# Reading a Binder's Grip on an NlpC/P60 Domain

The target is an NlpC/P60 domain-containing protein from Actinomycetes; domains of this family are best known as enzymes that cut bacterial cell-wall peptides. The surface covered by the binder is built largely from loops. At one end, Y86, Y88, G89 and A90 form an aromatic and backbone-rich patch, with R95 and D97 adding opposite charges nearby. In the middle lie T116 and S117, and at the far end Y147, H148 and W178 offer a second aromatic area.

Target sequence: MPATPRTLRTCALALAGLGLSASTLTALPAAAADGDPGSATTTTTATKTTTKTTTKRTAKRTAARRVSSRVLSARDIAMRQRGDAYAYGAAGPHRFDCSGLIRYSYARAGFDVPRTSRAQAGHTRRIAKKNMRAGDLMFFYGSGGVYHAGIFLRWSKGHALMLHSPGSGQRVRISAPWTSQWFGGTLRRR

The binder is a 65-residue miniprotein that meets this surface with two helices. Helix 1 runs the length of the site, from F15 near Y88 to R33 at W178. Helix 2 brings Y51, M52, S55, N59 and E62 to Y88 and R95.

Starting binder sequence: MRKMNKKEKKEFKQFLKDHVWNEYGMYKHRKKRKGKKPLSLKEWKKKNYFYMKKSFLQNKKEKKQ

Predicted structure:
Amino acid sequence: MPATPRTLRTCALALAGLGLSASTLTALPAAAADGDPGSATTTTTATKTTTKTTTKRTAKRTAARRVSSRVLSARDIAMRQRGDAYAYGAAGPHRFDCSGLIRYSYARAGFDVPRTSRAQAGHTRRIAKKNMRAGDLMFFYGSGGVYHAGIFLRWSKGHALMLHSPGSGQRVRISAPWTSQWFGGTLRRR
Amino acid sequence: MRKMNKKEKKEFKQFLKDHVWNEYGMYKHRKKRKGKKPLSLKEWKKKNYFYMKKSFLQNKKEKKQ
Repeated sequence: MPATPRTLRTCALALAGLGLSASTLTALPAAAADGDPGSATTTTTATKTTTKTTTKRTAKRTAARRVSSRVLSARDIAMRQRGDAYAYGAAGPHRFDCSGLIRYSYARAGFDVPRTSRAQAGHTRRIAKKNMRAGDLMFFYGSGGVYHAGIFLRWSKGHALMLHSPGSGQRVRISAPWTSQWFGGTLRRR
Repeated sequence: MRKMNKKEKKEFKQFLKDHVWNEYGMYKHRKKRKGKKPLSLKEWKKKNYFYMKKSFLQNKKEKKQ
């Protein structure tokens, strides 16, 4: 039964992430510019002092960007599995259940994610729907807990789009959620 | 389909414990969307036992590769 996409919601909020990474990027250049004689403007000493403090914060943000790049690589690996068949308990290389697709794809990008969707939900950091970014995970729940998982791609016309392995007789594909009863989890830092 | 040894039977019990709820959860939601009453978990497991066992054994073969 195709999931009826939940009633259209303006879940694509204009307030998606204030670009916190961007505001911190302004601190980077000073440390990396030690070899630039052409700008010989002033006060090298004050710049270098500011640069050293900035370099510590820059290193932290660079590490966070590296994790984000690995999340996007995992998303790309999962996207390459489109058309592969669903199978109970499978985690690749050719057939997948919902959490097996995530396990397979994210392991190949260097993440140690657990095997079941319930364990994956507990392993990831919970995030608000408005803060979902490509490669964050979606966990569907009911009275018995988490029963399905997918990979968030983007907001489109007021609803999420995800990559998932949906069930028996089906193949890895892009779908909208059939319910609003899902929550986000991320492997990204911060 | 061949008989499972004692070790495999133990592994299959764990496989069911790990995966049945996801499968049954999706099954229930599909039935309810069609306006139909889903089978109980017990009846659903009975109906799907062979399918789950076949998948378990196939997955073991694929892991050895």

Everything below, structures and binding outcomes alike, was computed with a model, not measured at the bench. Each step is compared with the parent sequence, meaning the best design so far.

## Step 1: S55Y

S55Y in the binder, when compared with the parent sequence, is predicted to produce looser binding. S55 sits on helix 2, where its side chain hydrogen-bonds to the backbone of the target's Y88 and touches that residue. The model finds no dependable placement for Y55. A likely reason is size: tyrosine is much bulkier than the serine that fits here. The parent sequence stays as it was.

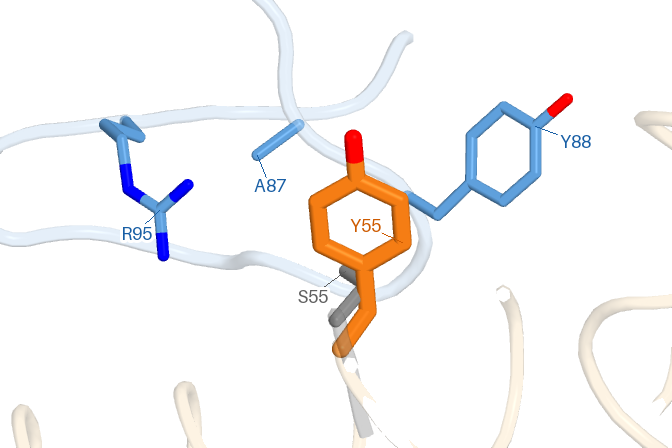
S55Y in close-up, with the old side chain in gray, the new one in orange and target residues A87, Y88 and R95 in blue. Throughout, dashed lines are the polar contacts of just the one model drawn; the text goes by what most predictions agree on, which may be fewer bonds.

## Step 2: H29W

With H29W, the predicted hold of the binder on the target is unchanged. H29, on helix 1, rests against the target's Y147. W29 leans on W178 instead, while the binder's N22 picks up a contact with C98. One aromatic contact replaces another, which may be why little changes. The mutation is not carried forward.

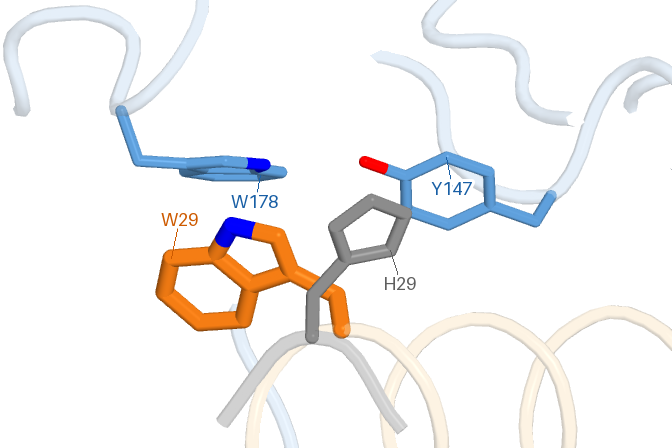
H29W beside target residues Y147 and W178.

## Step 3: K34M

For K34M, predicted binding holds steady versus the parent sequence. Residue 34 is near the end of the binder's helix 1, and neither the lysine nor the methionine makes a lasting contact with the target. A swap outside the interface would be expected to matter little. The parent sequence is kept.

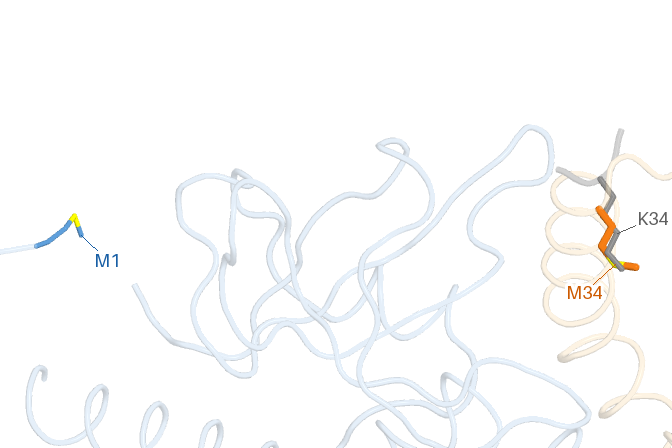
K34M, drawn with target residue M1.

## Step 4: S55L

In terms of predicted binding, S55L is a large step backward from the parent sequence. This is the helix 2 position from step 1, where serine touches Y88 and bonds to its backbone. L55, like Y55, has no reliable modelled position. Leucine is larger than serine and cannot form a side-chain hydrogen bond, so it probably loses on both counts. S55 remains.

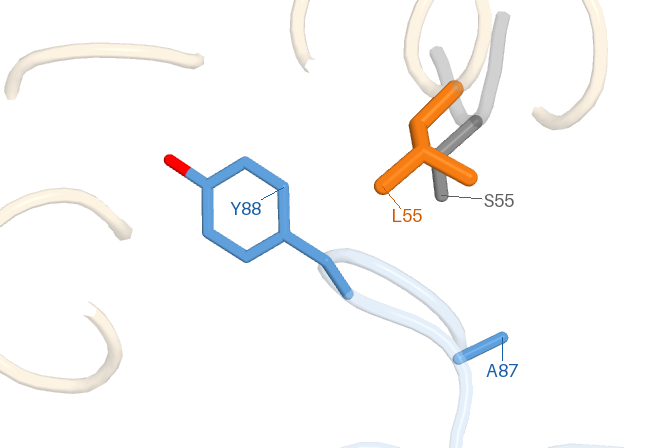
S55L beside target residues A87 and Y88.

## Step 5: W21Y/M26W

Assuming the binder acquires W21Y/M26W, the complex with the target is predicted to be far less stable. Both positions are on helix 1. W21 packs against G144 and hydrogen-bonds to its backbone; M26 nestles among Y147, H148 and W178. The model cannot place either replacement with confidence, so both sets of contacts become uncertain. Because the mutations came together, the damage can't be assigned to one of them. The parent sequence stays.

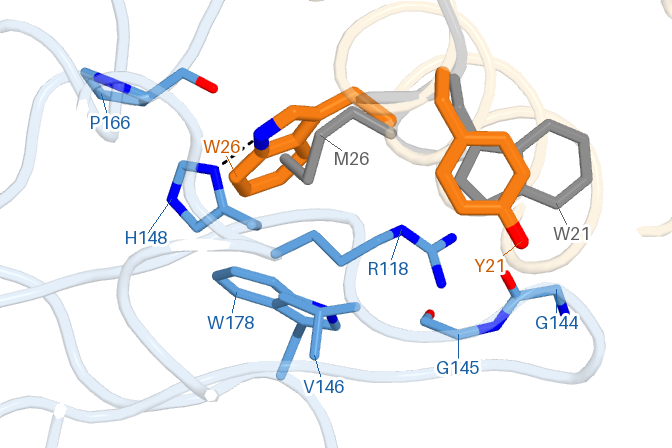
W21Y and M26W, with target residues including G144, H148, P166 and W178.

## Step 6: E23F

Judged against the parent sequence, the E23F variant's hold on the target is predicted to be much firmer. E23, on helix 1, hydrogen-bonds to Y86 and touches Y86 and Y88. F23 gives up that bond and packs on Y88, G89 and D97. Elsewhere in the binder, M26 reaches P166, W44 reaches Y88, and S55 bonds to R95, while H19 loses its packing on G89. The gain plausibly reflects the broader aromatic contact around Y88. E23F is carried forward in a new parent sequence.

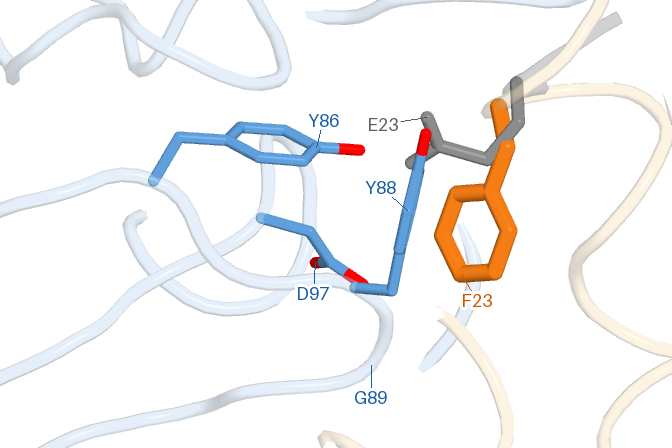
E23F beside target residues Y86, Y88, G89 and D97.

## Step 7: N22D/R33H

N22D/R33H in the binder, when compared with the parent sequence, is predicted to produce tighter binding. On helix 1, N22 bonds to S117 and to the backbone of Y147. D22 shifts to C98, S99 and S117, bonding to both serines and to the backbone of S117. Farther along, R33 only packs on W178, whereas H33 also bonds to its backbone. The added hydrogen bonds may contribute, but the two mutations can't be separated. Both enter the parent sequence.

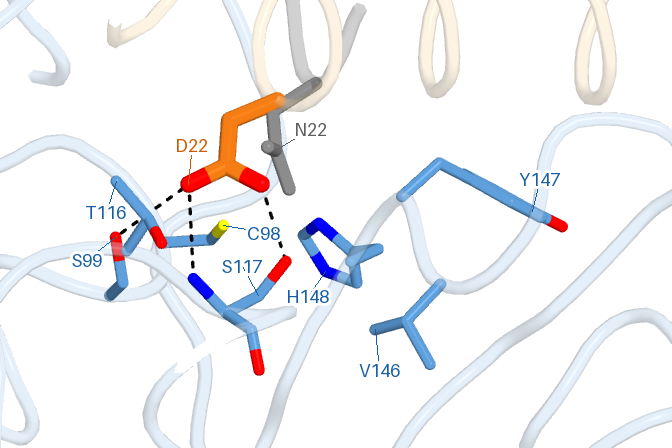
N22D beside target residues C98, S99, S117 and Y147.

## Step 8: W44Y/Y51R/K53A

With W44Y/Y51R/K53A, the binder's predicted hold on the target is unchanged. All three positions belong to helix 2. W44 packs on Y88, while Y44 hydrogen-bonds to it; residue 51 packs on Y88 as either tyrosine or arginine; residue 53 has no steady target contact before or after. The binder's N48 loses its bond to Y88. Contact with Y88 is largely preserved, which fits the even result. None of the three is kept.

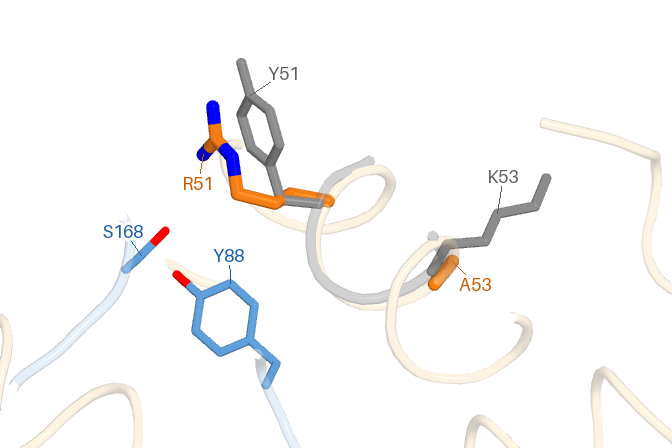
Y51R and K53A, with target residues Y88 and S168.

## Step 9: F23Y/M26R/N59E

For F23Y/M26R/N59E, predicted binding deteriorates versus the parent sequence. On helix 1, Y23 still packs on Y88 and adds hydrogen bonds to D97 and the backbone of G89. R26 stays near Y147, H148 and W178 and bonds to the backbone of P166. On helix 2, N59 bonds to R95 and to the backbones of Y88 and G89; E59 replaces these with a salt bridge to R95. The binder's H29, R30 and H33 also lose contacts around G142 and W178. Those losses may outweigh the new polar contacts, though no single mutation can be blamed. The parent sequence stands.

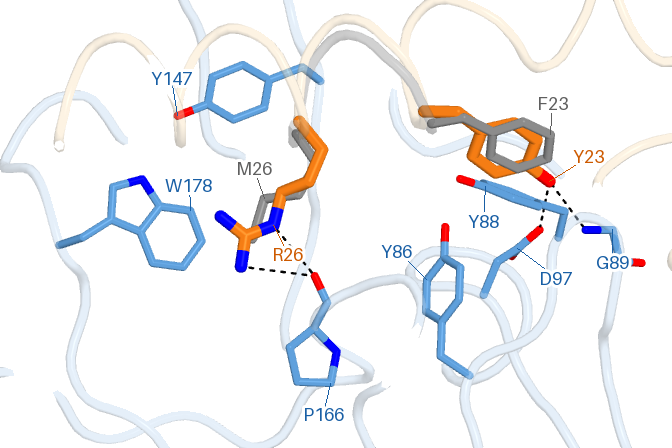
F23Y and M26R, with target residues including Y88, D97, P166 and W178.

## Step 10: L16R/F23D/Y51R

In terms of predicted binding, L16R/F23D/Y51R is an improvement over the parent sequence. On helix 1, L16 has no steady contact, while R16 forms a hydrogen bond to Y88 through its own backbone, not its side chain. F23 packs on Y88, G89 and D97; D23 instead touches Y86 and Y88 and bonds to Y86. On helix 2, Y51 packs on Y88, but R51 reaches S168 and bonds to it. The binder's H19 and V20 gain contacts at Y88, while N48 and N59 each lose a bond there. New polar contacts may help, but the three contributions remain tangled. All three mutations join the parent sequence.

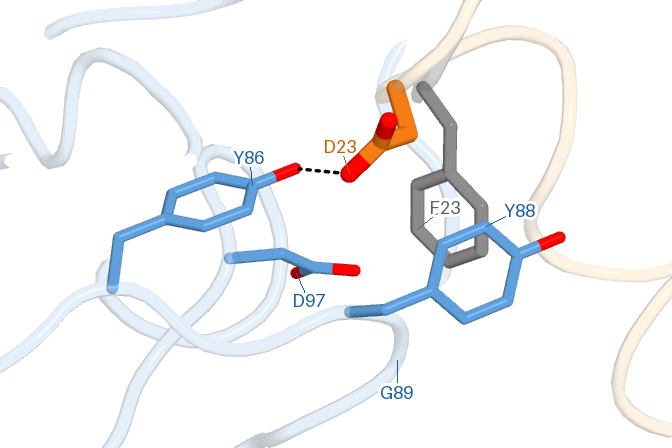
F23D beside target residues Y86, Y88, G89 and D97.

## Step 11: R16F/M52Y

Assuming the binder acquires R16F/M52Y, the complex is predicted to be much less stable. F16, on helix 1, lacks the backbone hydrogen bond that R16 makes to Y88. On helix 2, residue 52 packs on Y88 as methionine or tyrosine. F15, H19 and V20 also lose contacts with Y88, despite new ones from D22, H29 and R51 elsewhere. The weakened grip of helix 1 on Y88 is a reasonable suspect, but the pair can't be untangled. The parent sequence is unchanged.

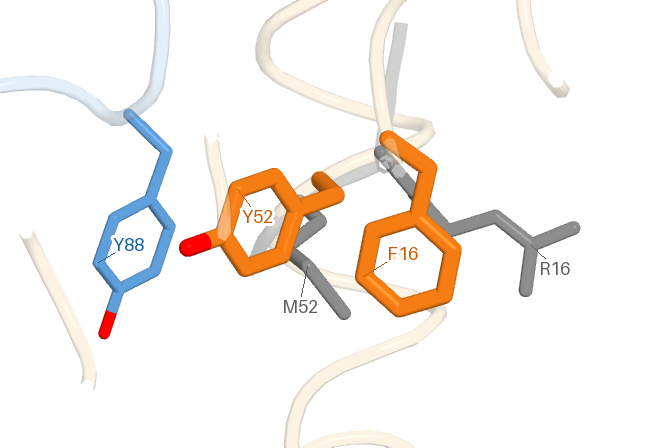
R16F and M52Y beside target residue Y88.

## Step 12: R30L/N59I

Judged against the parent sequence, the R30L/N59I variant's hold on the target is predicted to be neither firmer nor looser. On helix 1, residue 30 packs on W178 as arginine or leucine. On helix 2, N59 bonds to R95 and the backbone of G89, whereas I59 packs on A90. H33 and S55 each lose a hydrogen bond, to the W178 backbone and to R95. Nonpolar contact at A90 may offset some of the lost bonds. Neither mutation is adopted.

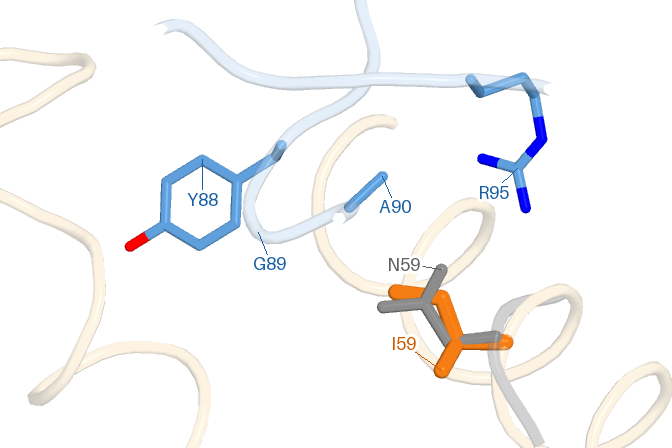
N59I beside target residues Y88, G89, A90 and R95.

## Step 13: N59Y

N59Y in the binder, when compared with the parent sequence, is predicted to produce equivalent binding. The asparagine's bonds to R95 and the G89 backbone disappear, and Y59 merely grazes those two residues. The contacts alone don't explain why this costs nothing. N59 stays in the parent sequence.

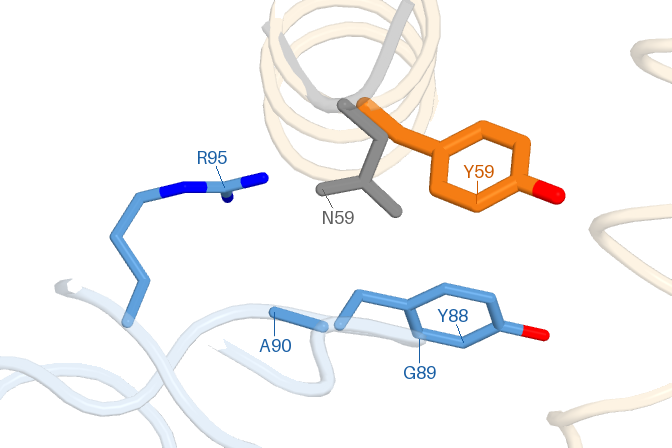
N59Y beside target residues Y88, G89, A90 and R95.

## Step 14: G25K/N59D

With G25K/N59D, the predicted hold of the binder on the target loosens. On helix 1, G25 lies at the edge of Y147, and K25 packs on it more fully. On helix 2, D59 makes only faint contact around G89 to A91 and R95, without N59's hydrogen bonds. D22 moves toward Y147, away from D97's like charge, but loses its bonds to S99 and the S117 backbone. Fewer hydrogen bonds could explain the drop, though the two mutations are not separated. The parent sequence is retained.

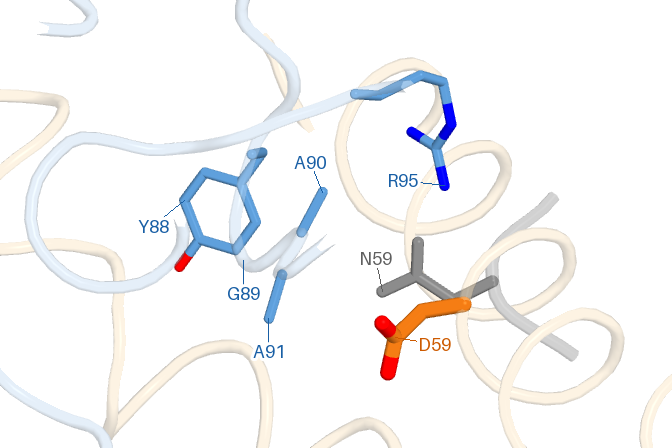
N59D beside target residues Y88, G89, A90, A91 and R95.

## Step 15: H33L

For H33L, predicted binding holds steady versus the parent sequence. H33, on helix 1, packs on W178 and bonds to its backbone; L33 keeps only the packing. H29 gains a bond to Y147 but leaves G142, R30 leaves W178, and R51 loses its bond to S168. The retained nonpolar contact with W178 may be enough to compensate. H33 is kept.

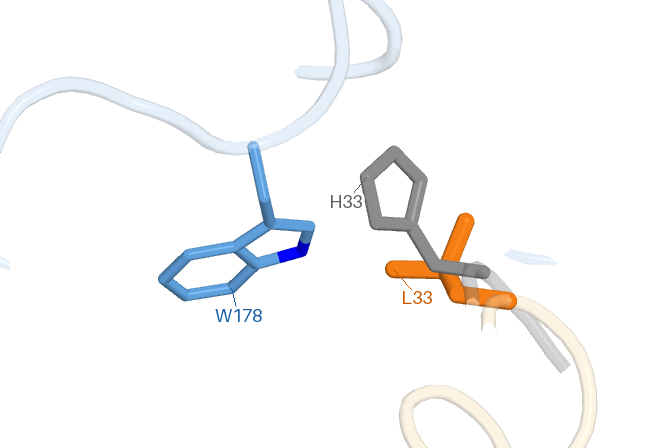
H33L beside target residue W178.

## The best design

The best design is the one from step 10. It differs from the start by L16R, N22D, E23D, R33H and Y51R, and its predicted binding is far better.

Final binder sequence: MRKMNKKEKKEFKQFRKDHVWDDYGMYKHRKKHKGKKPLSLKEWKKKNYFRMKKSFLQNKKEKKQ

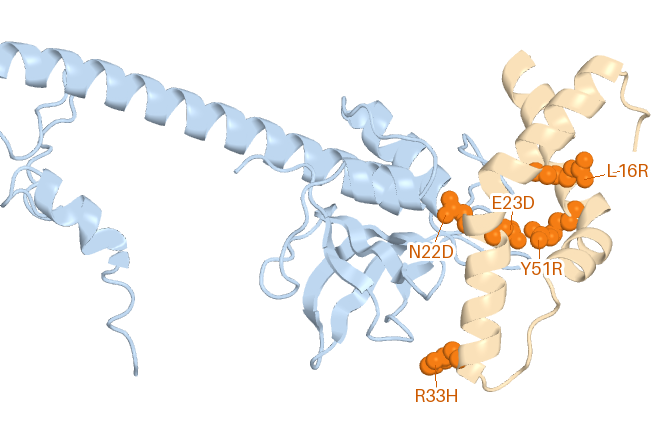
The whole final complex, with the target in pale blue, the binder in pale orange and the side chains that differ from the start as orange spheres.

## What this target wants from a binder

The predictions favor a binder that surrounds Y88. F15, W44 and M52 supply nonpolar contact there, while S55 should stay small and able to hydrogen-bond: both larger replacements weaken predicted binding. Position 23 is more flexible. Phenylalanine helps on its own, and aspartate appears in a later, better combination, so neither is a strict rule.

Near S99 and S117, a short polar side chain at position 22 suits the surface; aspartate looks promising, but it was tested only alongside R33H. Around Y147, H148 and W178, M26 is worth keeping, since both combinations that replace it do worse, though neither isolates its role. Positions 29, 30 and 33 tolerate different side chains that can pack on this aromatic area.

At R95, E62 offers a complementary charge and N59 offers hydrogen bonds. Position 59 accepts tyrosine, and isoleucine in a pair, without a predicted loss. Acids there appear only in weaker combinations, so they call for caution, not a ban. Arginine at 51 can reach S168, but its separate value is unknown. The general lesson is to match size and polarity to each patch, and to remember that an extra contact does not guarantee a better predicted binder.